Scientist: What surface does the binder cover on this target, a gamma-glutamylcyclotransferase family protein from Nematocera?

Colleague: A patch of short helical stretches and loops, where aromatic and aliphatic side chains lie among charged ones. The structures and binding effects we discuss are all computed, not measured.

Scientist: The target sequence is: MATSSNLIRVFVYGTLKSGQPNHFLMQDVKNGMAKFIARAVTTEKFPLVVATRYNIPFLLNKPGTGNYINGEIYEVDQQMFEVLDKLEDYPTWYDREILEMSTTDQKISCWIYMLKNYPEKLLKLPMLTSYESSVDKPYLESYYDYCSMETMNEDLKNF

The starting design, a 64-residue minibinder, is: MSDREILEELFRKYPIPEKVQERLFNIVKKFGFISRIRLKHVLERAGLPFTPEQIEEILDELFN

Predicted structure:
């Protein structure tokens, strides 16, 4: 097995988590390899909000505001990491940073995707500790119909 | 053989709504491919008049 220098750790907090609507993308070998490592929590507070008519979870890059965020750490290969970048429209839409996450036993540095540019009104939405798609506010997959950041920005502005 | 050709064969053989067709083409455009698992996911949630067994048969034909 290759050393950890060829593997990438990613913290997921939204639709990619176990039991959430996009988790199947982590399990699809055509996307690459992803291995569950641990449940974890961010070591800084961030706003996690659900916005747009598609009920999309957004983690806003405003450290110190909101909550410590529950999520999951995965170890992924380069191919899966490239798929995740495309899914998040990195770097034109989401950005990513390496941040420390707390597990039961240790702290682990992981990539995390966050939205750096967002309308200030999103900060008025309820701020979560953990995201789950629900019957009342189901994640709506038609966001795959978005072809551009311009369309997503319009939805955020008009939300 | 290409993933775009797989979609074109699907659309030729079955009455897939235009909105679903656009979604599938956008997936191939964005990611460069569409896996069997992802195509199944989209078809199952598209409100089509297919049973799960019929969807599996369609996928077997397209990917075999």

How do they meet?

Colleague: From the binder's second helix, R23 forms a salt bridge with target E141, K30 forms one with target D89, and F31 rests on target V83, K86 and L87. In the following loop, F33 lies against target K30 and N31, and S35 hydrogen-bonds to target D28. The third helix covers target F24, L25 and D28, and reaches E141 through its H41 and R45.

Scientist: The first candidate changes I to M at position 37, in the third helix. What happens?

Colleague: Predicted binding is essentially unchanged. Isoleucine lies against target D28, and the longer methionine also reaches target F24, with no evident benefit. The starting sequence remains the working design.

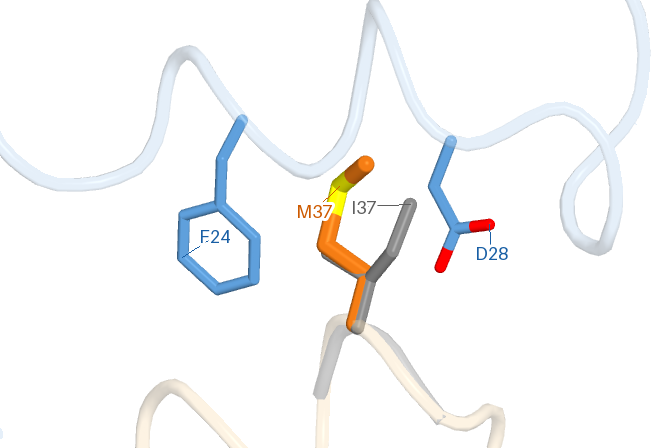
I to M at position 37 beside target F24 and D28, with the old side chain gray, the new one orange and target residues blue. Each close-up shows one of several predicted models, with close polar atoms joined by dashes; a bond that most other predictions lack is treated as absent in the text.

Scientist: And R to E at position 23, in the second helix?

Colleague: That is predicted to weaken binding sharply, so it is dropped. Arginine pairs with target E141, whereas the mutant has no reliable placement on the target. Putting a negative charge near that glutamate probably replaces attraction with repulsion.

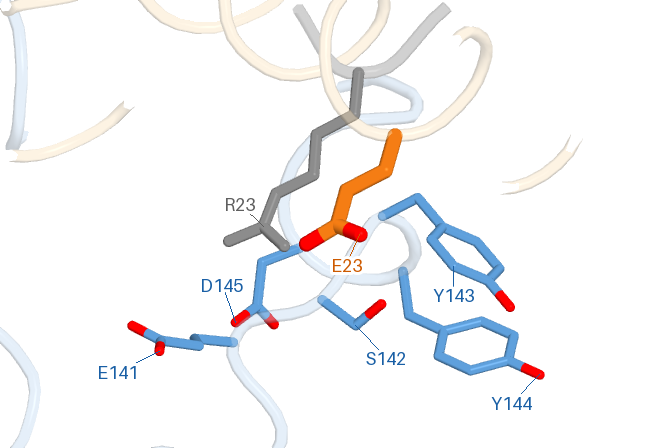
R to E at position 23, with target E141 through D145.

Scientist: What about R to F at position 23 with F to Y at position 31?

Colleague: This candidate ranks far worse, and its pose is uncertain. Phenylalanine cannot form the salt bridge to target E141, and tyrosine brings a hydroxyl to a ring nestled against target V83, K86 and L87. Either could be costly, and neither is kept.

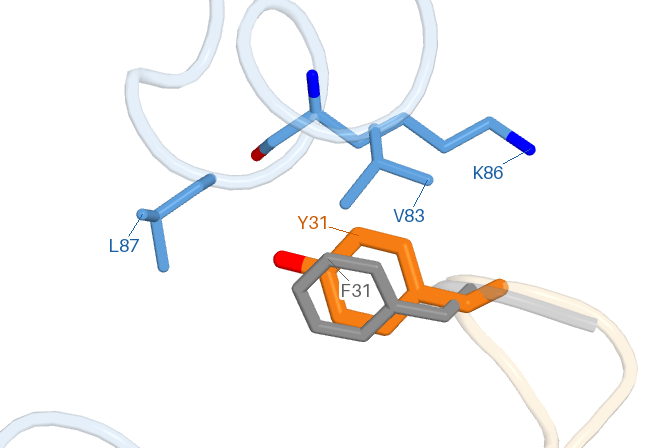
F to Y at position 31, laid onto the earlier design's pose, with target V83, K86 and L87.

Scientist: How does F to Y at position 33, in the loop, fare?

Colleague: Predicted binding is improved. Phenylalanine only leans on target K30 and N31. Tyrosine still leans on that lysine, and hydrogen-bonds to its backbone and to N31. The hydroxyl seems to suit this polar edge, and Y33 enters the working design.

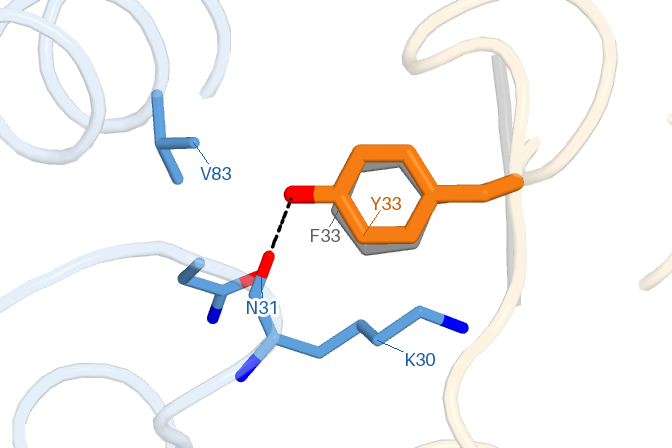
F to Y at position 33, with target K30, N31 and V83.

Scientist: Suppose the binder's second helix takes K to Y at position 30.

Colleague: Computed binding goes down. Both side chains lie against target K86 and hydrogen-bond to its backbone, but lysine's salt bridge to target D89 becomes a hydrogen bond from neutral tyrosine. The positive charge appears to matter, so lysine stays.

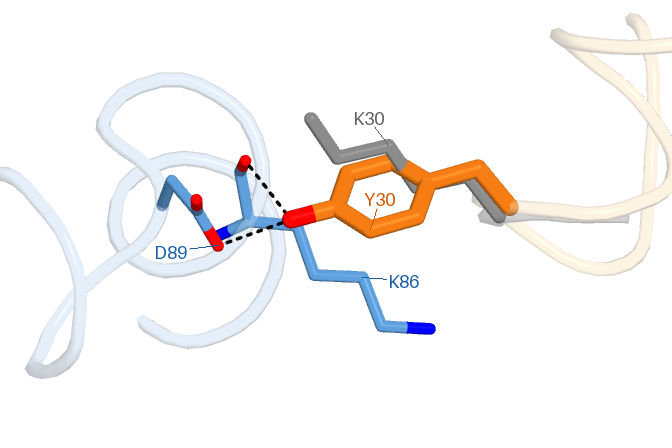
K to Y at binder position 30, with target K86 and D89.

Scientist: What does R to F at position 45, in the third helix, do?

Colleague: It ranks far worse and is discarded. Arginine lies along target E141 and pairs with its charge, while phenylalanine leaves no dependable pose to inspect. The cause could be the lost charge or a bulky, nonpolar ring beside an acid.

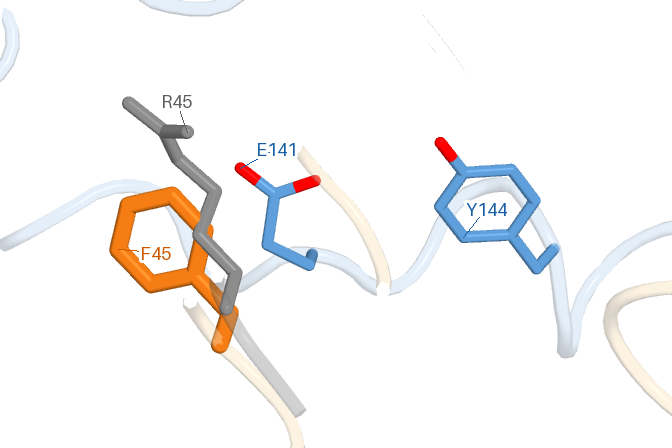
R to F at position 45, with target E141 and Y144.

Scientist: Now take I to L at position 6, I to V at 27, S to T at 35 and R to M at 38 together.

Colleague: The combination is predicted to strengthen binding and becomes the working design. Position 6, in the first helix, stays off the interface. V27 touches target Y144, where isoleucine had no lasting contact. T35 keeps serine's hydrogen bond to target D28 and its contact with target K30, and also presses against D28. Arginine 38 covered target F24 and L25; methionine touches just L25, and may suit that greasy spot better.

Elsewhere, binder N26 gains a hydrogen bond to the backbone of target Y144, binder K30 meets target Y143, and the backbone of binder F31 hydrogen-bonds to target K86. Binder Y33 lets go of target K30. No single mutation can take the credit.

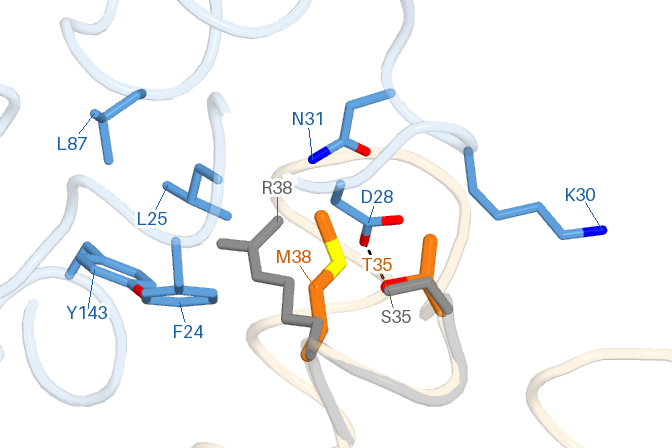
R to M at position 38 and S to T at 35, with target residues including F24, L25, D28 and K30.

Scientist: What comes of R to E at position 36, in the third helix, with L to G at 59, in the fourth?

Colleague: Computed binding goes up, and both join the working design. Neither position has a steady target contact before or after, so the contacts offer no direct explanation. The interface does shift: binder K30 hydrogen-bonds to the backbone of target L87, F31 trades target K86 packing for L25, I37 reaches target F24, and H41 loses its hydrogen bond to target E141.

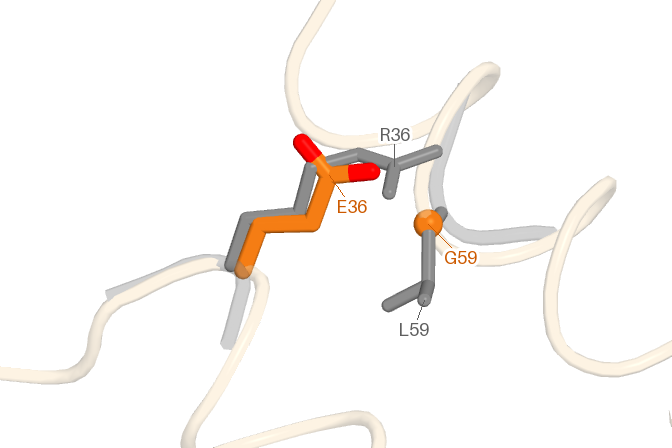
R to E at position 36 and L to G at 59, with no target residue close enough to be drawn.

Scientist: And L to M at position 10, Q to R at 21, Y to M at 33 and I to V at 37?

Colleague: Predicted binding is reduced, so the working design stands. Positions 10 and 21 remain out of steady contact. M33 only grazes target N31 and V83, losing tyrosine's hydrogen bond to N31, and V37 keeps target D28 but loses F24. Binder F31 also leaves target Y143, and H41 switches its hydrogen bond from target Y144 to E141. Losing the tyrosine is a plausible cause, though it isn't isolated.

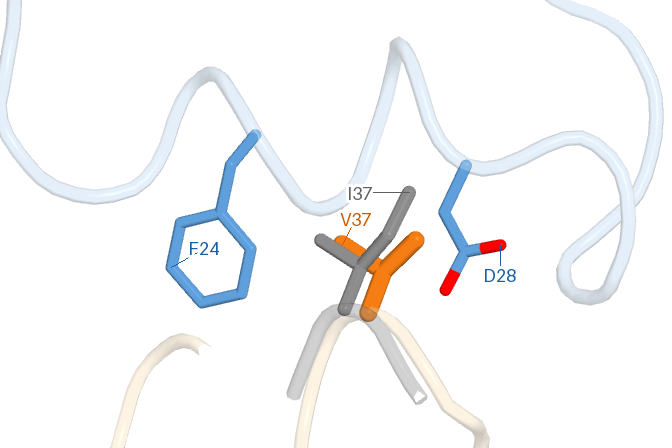
I to V at position 37, with target F24 and D28.

Scientist: How about K to E at position 29, in the second helix, with T to N at 35?

Colleague: Computed binding falls steeply, no convincing pose emerges, and the pair is set aside. K29 rests on target Y146, and T35 hydrogen-bonds to target D28. Glutamate may be unwelcome near this acid-rich stretch of the target, or asparagine may not fit threonine's place.

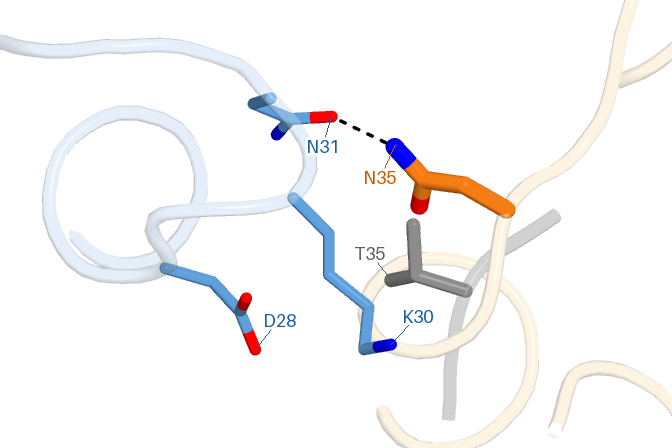
T to N at position 35, with target D28, K30 and N31.

Scientist: What if we make R to M at position 23 and R to N at 45?

Colleague: The candidate ranks about the same, and the working design is retained. By now R23 lies against target Y144 without its salt bridge, and methionine does likewise. N45 gives up arginine's salt bridge to target E141 and hydrogen bond to the backbone of target Y139. Those links seem dispensable here, which suggests phenylalanine's earlier trouble may have involved its bulk.

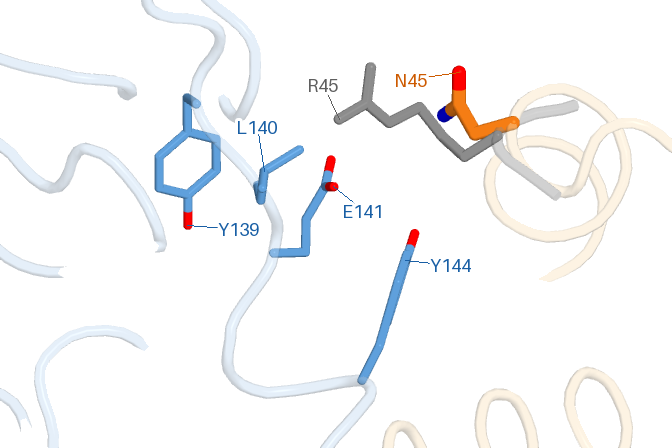
R to N at position 45, with target Y139, L140, E141 and Y144.

Scientist: Consider F to V at position 31, Y to V at 33, M to Q at 38 and H to F at 41.

Colleague: They are predicted to weaken binding greatly, and none is kept. With no trustworthy pose, I can only infer why. Valine is too small to span target L25, V83, L87 and Y143 as F31 does. V33 and F41 cannot make the side-chain hydrogen bonds to target N31 and Y144, respectively, and Q38 puts a polar group where methionine meets target L25.

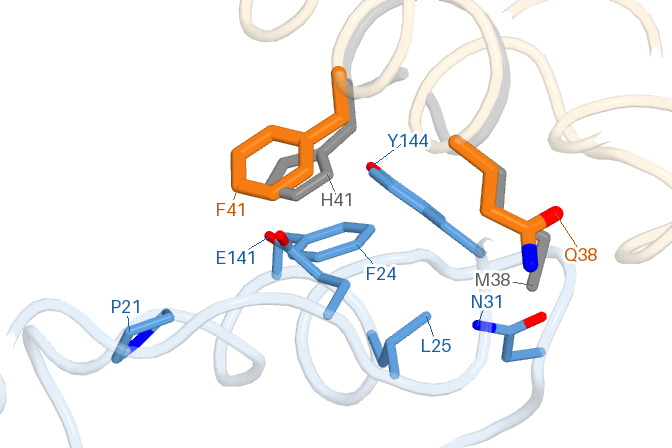
H to F at position 41 and M to Q at 38, laid onto the earlier design's pose, with target residues including F24, L25 and Y144.

Scientist: And I to V at position 37 alone?

Colleague: Predicted binding holds about level, so isoleucine stays. Valine touches the same target F24 and D28. This mutation alone therefore doesn't account for the decline when it came with M10, R21 and M33.

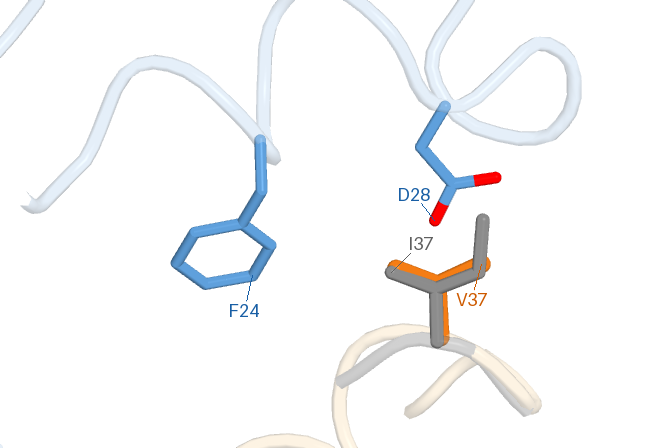
I to V at position 37, with target F24 and D28.

Scientist: What about K to R at position 29 with R to H at 45?

Colleague: Computed binding hardly moves, and the working design is unaltered. Position 29 stays positive and shifts from target Y146 to C147. H45 loses arginine's links to target Y139 and E141, again suggesting that they are optional.

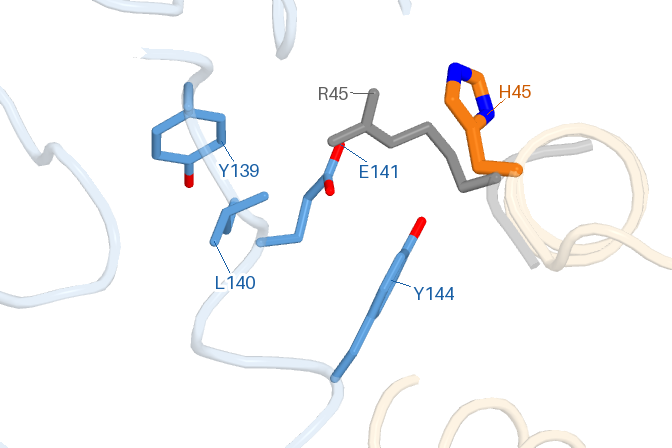
R to H at position 45, with target Y139, L140, E141 and Y144.

Scientist: How do F to Y at position 31, Y to F at 33, T to M at 35 and R to A at 45 fare?

Colleague: They rank far worse, without a credible pose, and are dropped. F33 and M35 lack the hydroxyls that serve target N31 and D28, while Y31 adds one in a largely nonpolar site. A45 cannot pair with target E141, though that seems a less likely cause, given the asparagine and histidine results.

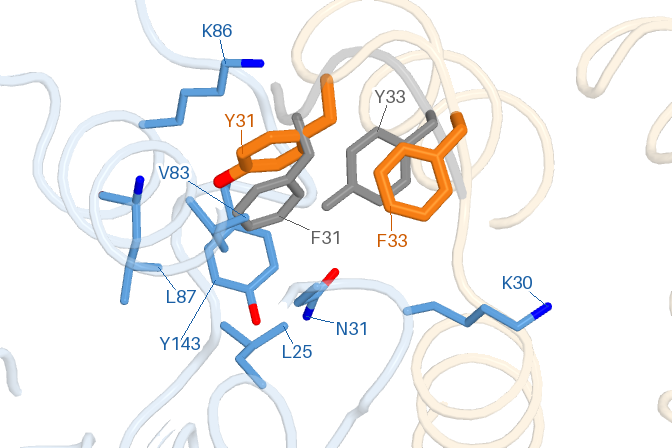
F to Y at position 31 and Y to F at 33, laid onto the earlier design's pose, with target residues including L25, N31, V83 and L87.

Scientist: And K to E at position 29, Y to R at 33, I to D at 37 and V to K at 42?

Colleague: Predicted binding is greatly reduced, so these are left behind. E29 loses lysine's contact with target Y146. D37 loses target F24 and brings its negative charge close to target D28, probably causing repulsion. R33 retains the hydrogen bond to target N31. K42 keeps valine's contact with target Y144 and adds a salt bridge to E141 and a hydrogen bond to Y143, yet the set still fares badly.

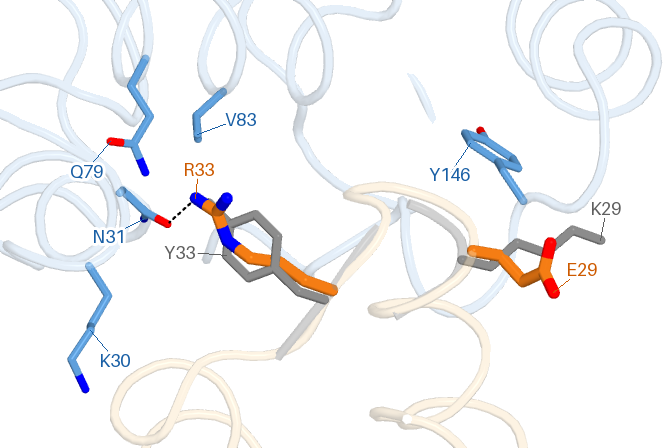
Y to R at position 33 and K to E at 29, with target residues including K30, N31 and Y146.

Scientist: What happens with R to E at position 23 and V to I at 42?

Colleague: This candidate ranks worse and isn't adopted. Both positions still touch target Y144, but E23 sits near the like charge of target E141. Binder F31 also loses target L25, and H41 and R45 lose their hydrogen bonds to target Y144 and Y139. Repulsion is a likely contributor, since glutamate also fared poorly alone and neutral methionine was tolerated.

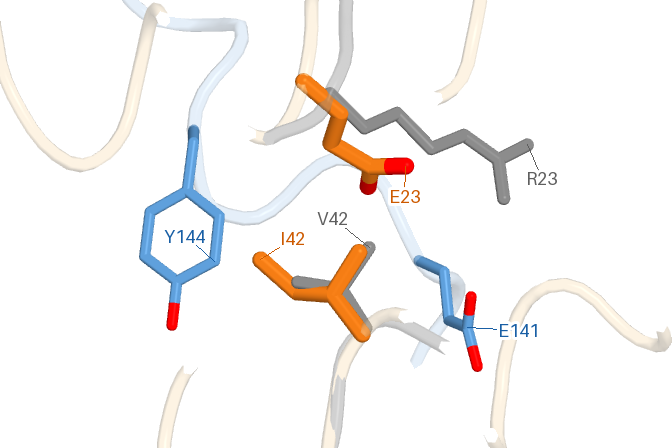
R to E at position 23 and V to I at 42, with target E141 and Y144.

Scientist: Which design comes out best overall?

Colleague: The one carrying L6, V27, Y33, T35, E36, M38 and G59. It ranks far better than the start, with a confidently predicted interface. Its sequence is: MSDRELLEELFRKYPIPEKVQERLFNVVKKFGYITEIMLKHVLERAGLPFTPEQIEEIGDELFN

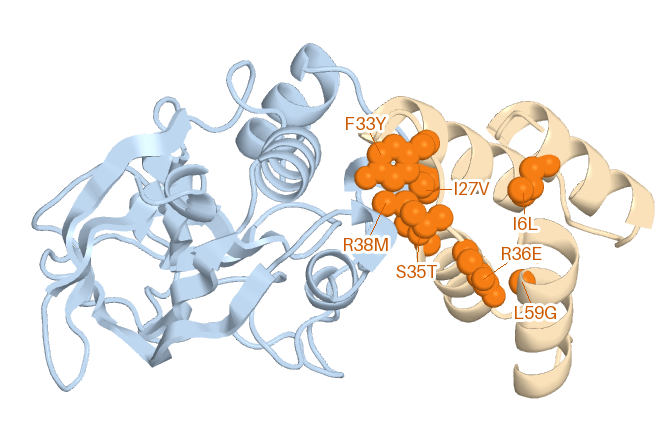
The final complex, with the target pale blue, the binder pale orange and the side chains that differ from the start as orange spheres.

Scientist: So what does this target want from a binder?

Colleague: The predictions favor a nonpolar center with well-placed polar groups around it. Binder F31 spans target L25, V83, L87 and Y143, with M38 also on L25, while V27, V42, N26 and H41 gather around target Y144. These preferences are tentative, as none was varied alone. The clearest support is for lysine at binder position 30, facing target D89, and tyrosine at 33, hydrogen-bonding to target N31. A small hydroxyl side chain at 35 appears to suit target D28. Position 37 accepts isoleucine, valine or methionine, and 45 appears to tolerate smaller polar residues.

The predictions argue against an acid at binder position 23, near target E141, and against phenylalanine at 45. On evidence from combined mutations only, they also discourage acids at 29 and 37 and replacing the phenylalanine at 31.